# Fitting a nanobody to a DUF2007 domain protein

The target is a DUF2007 domain-containing protein from a Rikenellaceae bacterium.

Target sequence: MKDTKMDSTSLIALARFDRAEQLAVARSILDNANIDSVVRNEYTATILPLGDNFAAELMVREEDAARASRLLRDFIKGI

The site combines a strand running from Ile12 to Phe17, a helical face from Glu62 to Lys77, and nearby charged residues such as Asp18, Arg40 and Glu57. The binder is a nanobody that meets it with three loops, CDR1, CDR2 and CDR3.

Starting binder, numbered sequentially rather than by an antibody scheme: QVQLVESGGGLVQPGRSLRLSCAASGYTSRFAYMAWYRQAPGKQRELVASIDINGITDYADSVKGRFTISRDNGKNTVYLQMNSLKPEDTAVYYCNVEGSSYWGQGTQVTVSS

Every structure and binding outcome here is computed, with none measured. Each variant is compared with its parent, the best design up to that point.

## The loops around the target's strand

With phenylalanine in place of Arg30 in CDR1, predicted affinity falls. The arginine packs against target Ile12, forms a salt bridge with target Glu62, and pairs its backbone with target Ala13. A phenyl ring cannot supply the charge, which may explain the loss, though the variant has no reliable pose in which to check this.

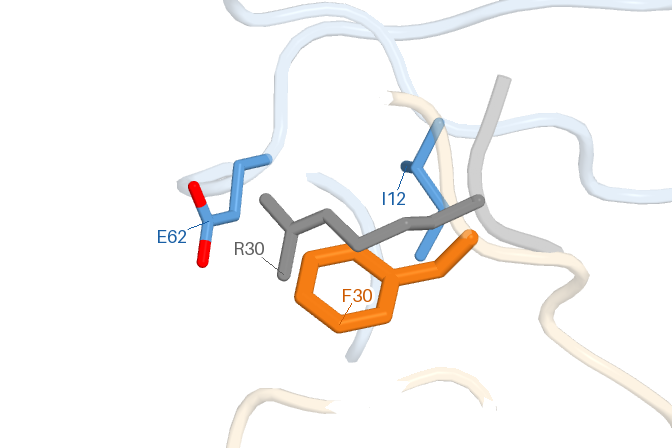
Phenylalanine in place of Arg30 near target Ile12 and Glu62, with the old side chain gray, the new one orange and target residues blue. Here and below, any dashes link polar atoms that lie close in one sampled model; the text counts only contacts that most of the models share.

The next variant has valine in place of Thr28, alanine in place of Arg30, threonine in place of Ile53 and phenylalanine in place of Ser101. Computed binding goes down. The new side chains cannot reproduce the salt bridge or the hydrogen bonds from Thr28 to target Arg40 and Ser101 to target Asp18. Ile53, in CDR2, had rested on target Ala66. The pose is uncertain, and no single change can be blamed.

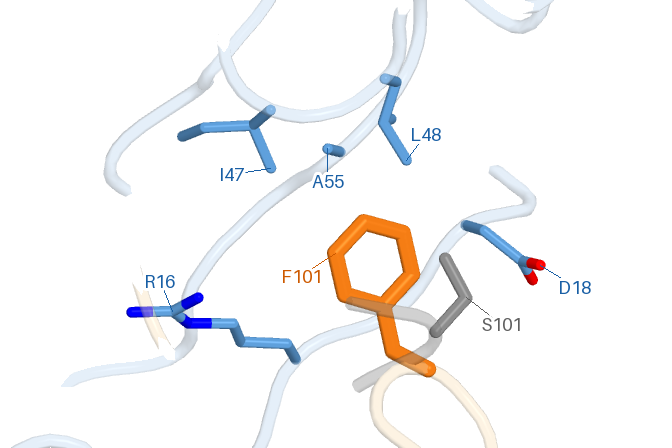
Phenylalanine in place of Ser101, with target Arg16 and Asp18.

Proline in place of Gly99 in CDR3 is predicted to be harmful. The glycine only grazes target Arg16, Asp18 and Ile76, so lost contacts explain little. Proline restricts the backbone and may not suit this parent's loop, but the model cannot place the variant with confidence.

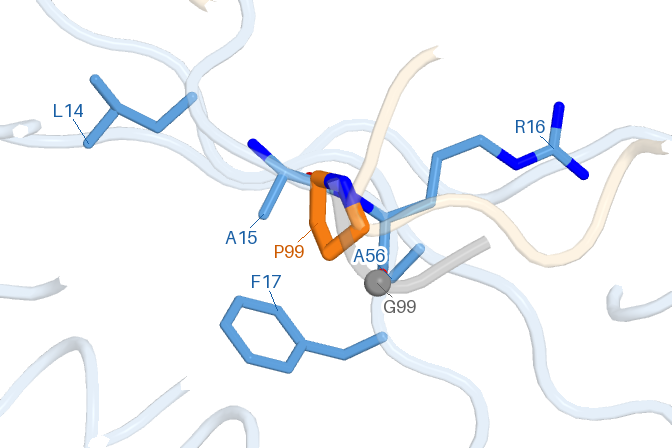
Proline in place of Gly99, laid onto the parent's pose near target Ala15, Arg16 and Phe17.

Predicted affinity also falls with tyrosine in place of both Ser29 and Arg30, threonine in place of Ser100 and asparagine in place of Ser101. In the parent, these serines touch target Arg40, Arg16 and Asp18, respectively. The new contacts are unknown, but the charge facing target Glu62 is again missing.

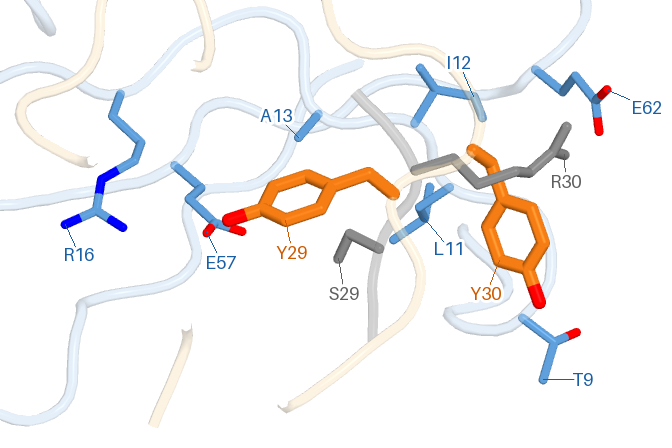
Tyrosines in place of Ser29 and Arg30, laid onto the parent's pose near target Ile12, Ala13, Glu57 and Glu62.

Combining aspartate in place of Phe31, arginine in place of Gly99 and histidine in place of Tyr102 lowers computed binding. Phe31 packs on target Ala13 and Glu57, while the other positions contribute little contact. Trading that ring for a negative charge near a glutamate is a plausible cost, although no dependable pose emerges.

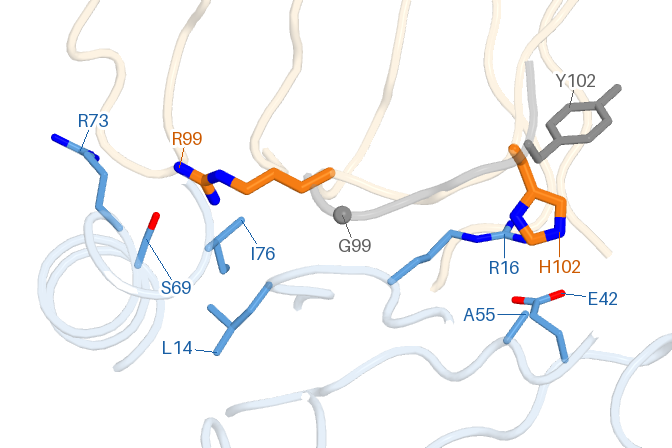
Arginine in place of Gly99 and histidine in place of Tyr102, laid onto the parent's pose with target Arg16, Glu42 and Ile76.

## The helical face and its border with the strand

Aspartate in place of Tyr33, asparagine in place of Asp52, leucine in place of Ile53 and glutamate in place of Asn54 are together predicted to be harmful. Apart from Ile53 on target Ala66, the old residues touch little; Tyr33 just brushes target Ser69 and Arg73. With the variant's placement unresolved, the contacts offer no explanation.

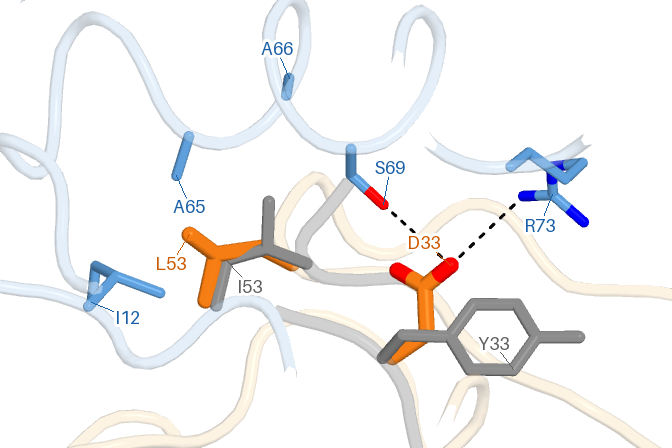
Leucine in place of Ile53 and aspartate in place of Tyr33, with target Ala66, Ser69 and Arg73.

With tyrosine in place of Phe31, phenylalanine in place of Tyr33 and arginine in place of Glu98, predicted affinity rises sharply. Tyr31 keeps the old packing, reaches target Arg16 and gains a hydrogen bond to target Glu57. Phe33 settles against target Ser69, Arg73 and Ile76. Arg98 keeps the contact with target Ile76 but loses those with Ala15 and Arg16, while binder Ile53 and Asn54 gain contacts.

The rings seem better matched to their surroundings: one gains a hydroxyl beside an acid, and the other sheds one where it packs. Their separate contributions are unknown, and all three changes pass into the new parent.

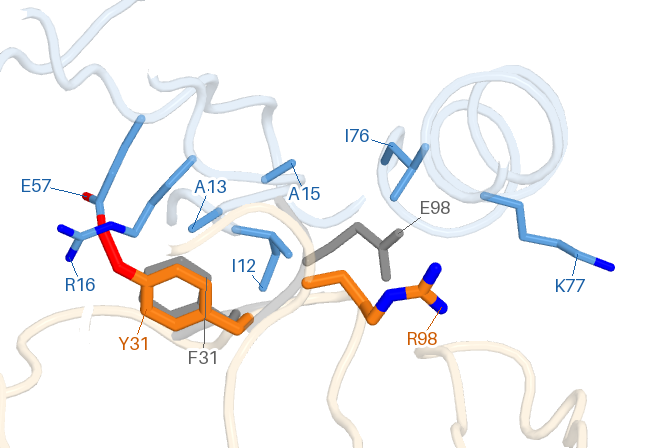
Arginine in place of Glu98 and tyrosine in place of Phe31, with target Ala13, Arg16, Glu57 and Ile76.

Computed binding drops steeply with asparagine in place of Tyr31, threonine in place of Phe33 and arginine in place of Ser101. The rings that covered strand and helix give way to small polar groups, and the serine bonded to target Asp18 is gone. Lost packing is a likely cause, though the pose is too uncertain to confirm it.

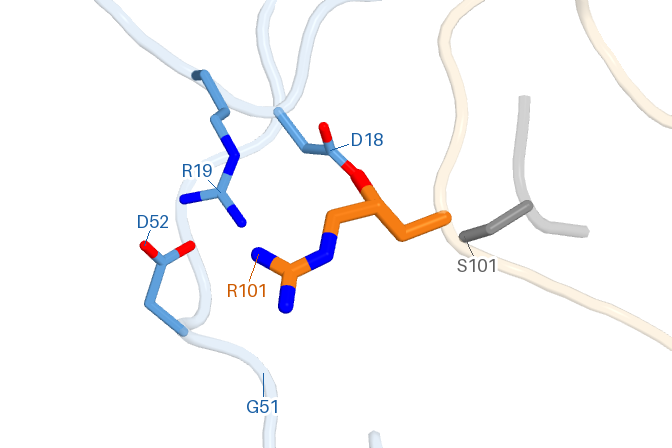
Arginine in place of Ser101, with target Asp18, Arg19 and Asp52.

## CDR3 and the end of the strand

Serine in place of both Tyr27 and Thr28, proline in place of Gly99 and methionine in place of Ser101 are together predicted to be helpful, and this variant becomes the parent. Pro99 packs against target Phe17, Ile76 and Ile79, a hydrophobic patch suited to its nonpolar ring. Met101 lies against target Asp18 and hydrogen-bonds to it through the backbone, and binder Phe33 gains target Leu72. The losses include the hydrogen bond from position 28 to target Arg40, which Ser27 only skims.

The same proline was unfavorable alone in the starting design, so its effect may depend on the residues around it.

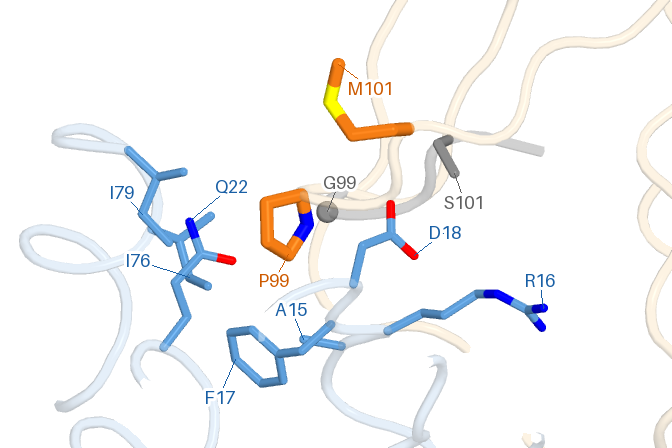
Proline in place of Gly99 and methionine in place of Ser101, with target Phe17, Asp18, Ile76 and Ile79.

Leucine in place of Ser100 makes predicted affinity fall sharply. Like serine, it packs on target Arg16 and pairs with that residue's backbone, and it adds contact with target Asp18. Elsewhere, however, Pro99 leaves target Ile76, Phe33 leaves target Leu72, and Met101 loses its hydrogen bond. The bulkier side chain appears to fit at its neighbors' expense.

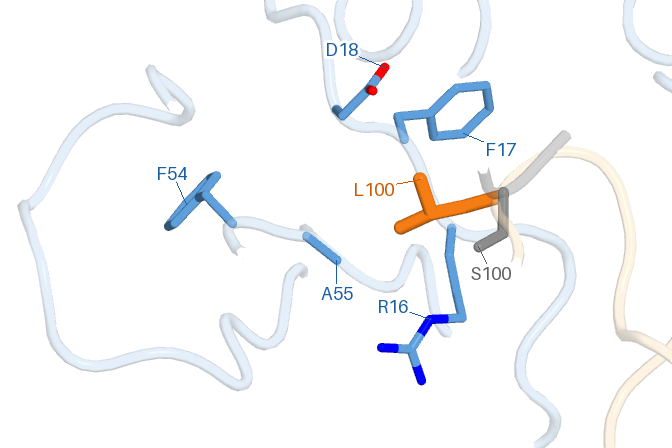
Leucine in place of Ser100, with target Arg16, Phe17 and Asp18.

Glycine in place of Ser100 lowers computed binding too, though less. The position loses its steady hold on target Arg16, and Pro99 again slips off target Ile76. Serine may be small enough to fit while keeping the loop better ordered than flexible glycine does, and it stays in the parent.

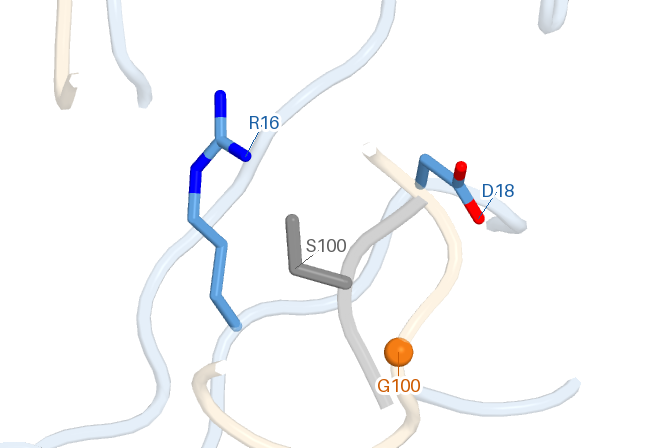
Glycine in place of Ser100, with target Arg16 and Asp18.

## CDR1 between helix and sheet

A variant with tyrosine in place of Arg30, tryptophan in place of Phe33, valine in place of Arg98 and threonine in place of Pro99 is predicted to be very harmful. Tyr30 keeps the strand contacts but loses the salt bridge to target Glu62. Trp33 hydrogen-bonds to target Ser69 and reaches Lys77, yet gives up Leu14 and Leu72. Val98 touches target Ala15 instead of Ile76, and Thr99 trades the hydrophobic patch for a hydrogen bond to target Arg16's backbone. Binder Ser100 also loses its hold there. The new polar contacts apparently cannot repay these combined losses.

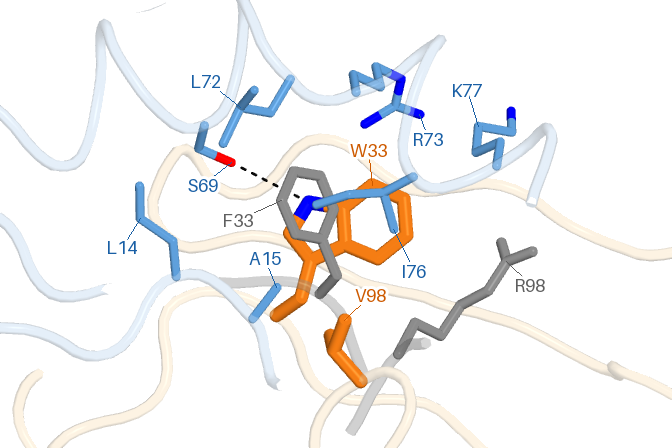
Tryptophan in place of Phe33 and valine in place of Arg98, with target Leu14, Ala15, Leu72 and Ile76.

Tyrosine in place of Phe33, restoring the starting residue, sends predicted affinity far down. The phenylalanine sits among target Leu14, Ser69, Leu72, Arg73 and Ile76. Although the variant has no trustworthy pose, it differs only by a hydroxyl, suggesting that this largely nonpolar pocket lacks room or a partner for one.

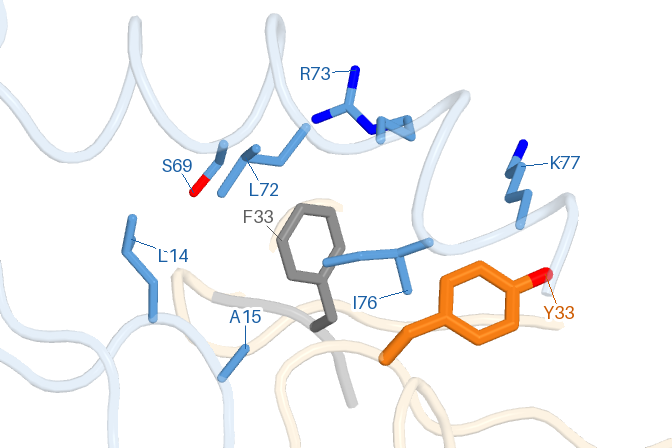
Tyrosine in place of Phe33, with target Leu14, Ser69, Leu72, Arg73 and Ile76.

With tyrosine in place of Ser29, computed binding goes up, and the change is kept. The serine packs only on target Ala13. Tyrosine extends over target Arg40, Glu57 and Met59 as well, hydrogen-bonding to the charged pair, and binder Val97 and Arg98 gain strand contacts. A ring with a polar tip seems to suit this mixed surface. Its earlier appearance came with other changes, including the loss of Arg30, which may have masked a benefit.

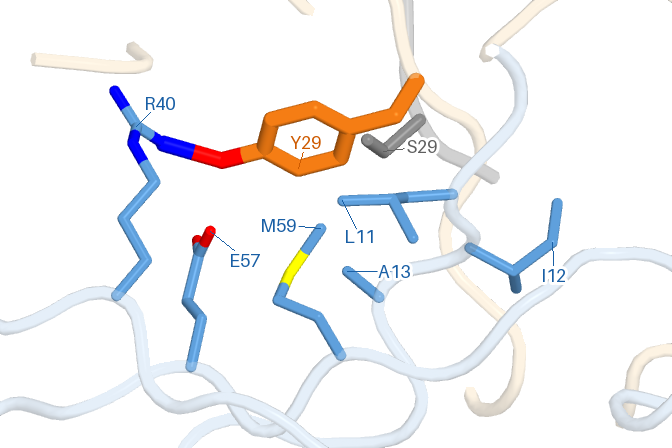
Tyrosine in place of Ser29, with target Ala13, Arg40, Glu57 and Met59.

## CDR2 along the helix

Valine in place of Tyr29, valine in place of Ile56, isoleucine in place of Thr57 and asparagine in place of Asp58 bring a large fall in predicted affinity. Valine lacks the tyrosine's reach and hydroxyl. In CDR2, Ile56 had packed on target Arg73, and neutral asparagine cannot replace Asp58's salt bridges to target Arg73 and Lys77. Either loop could be responsible, and the pose is unresolved.

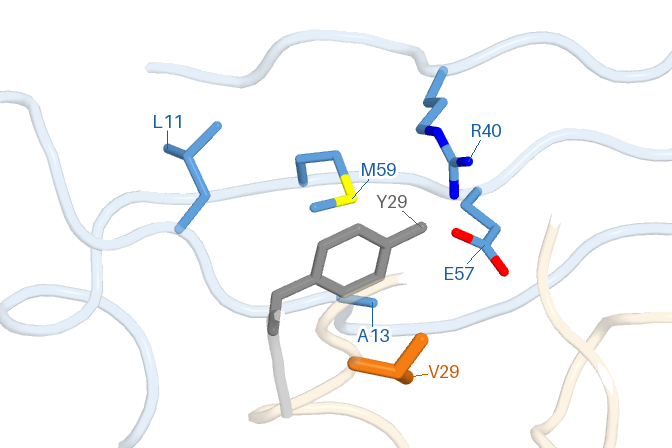
Valine in place of Tyr29, laid onto the parent's pose near target Arg40, Glu57 and Met59.

Glycine in place of Ile53 is predicted to be helpful and is carried forward. The isoleucine packs on target Ala65, whereas glycine makes a backbone hydrogen bond to target Ser69. Unlike the threonine and leucine tried earlier in combinations, it has no side chain, perhaps letting the loop sit closer. Distant contacts shift too: binder Gly26 and Ser27 bond to target Arg40, binder Val2 meets target Glu42, and Tyr29 releases target Arg40 and Met59. The gain may therefore reflect a wider resettling.

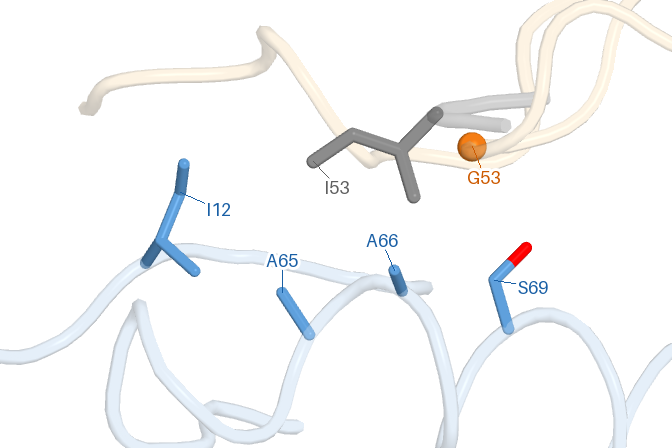
Glycine in place of Ile53, with target Ala65, Ala66 and Ser69.

## What the target wants from a binder

The Gly53 variant is the best design overall, with a confidently modelled interface and predicted binding far above the start.

Final binder: QVQLVESGGGLVQPGRSLRLSCAASGSSYRYAFMAWYRQAPGKQRELVASIDGNGITDYADSVKGRFTISRDNGKNTVYLQMNSLKPEDTAVYYCNVRPSMYWGQGTQVTVSS

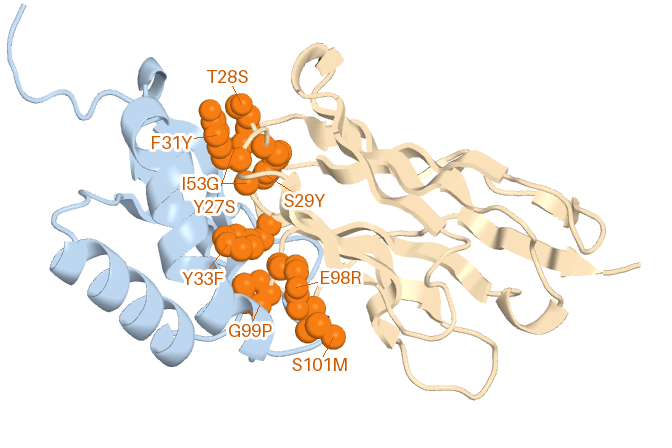
The final complex, with the target pale blue, the binder pale orange and side chains that differ from the start as orange spheres.

The predictions favor a binder that pairs its backbone with the target's strand, here through binder positions 28, 33, 98 and 100, while filling the nonpolar surface beside it. Phenylalanine at binder position 33 fits against target Leu72 and Ile76, and proline at 99, in this setting, covers target Phe17, Ile76 and Ile79. Single changes support tyrosine at 29 facing target Glu57, serine at 100 beside target Arg16 and Asp18, and glycine at 53 against the helix. Binder Tyr31, introduced in combination, ends up packing on target Ile12, Ala65 and Ala66.

Around this core, the models favor complementary charges: binder Arg30 with target Glu62, and binder Asp52 and Asp58 with target Arg73 and Lys77, though the aspartates were never changed alone. They argue against removing the charge at binder position 30, adding a hydroxyl to the ring at 33, or putting leucine or glycine at 100. Shrinking the aromatic residues of CDR1 at 29, 31 and 33 also looks unfavorable, although that evidence comes from combined changes.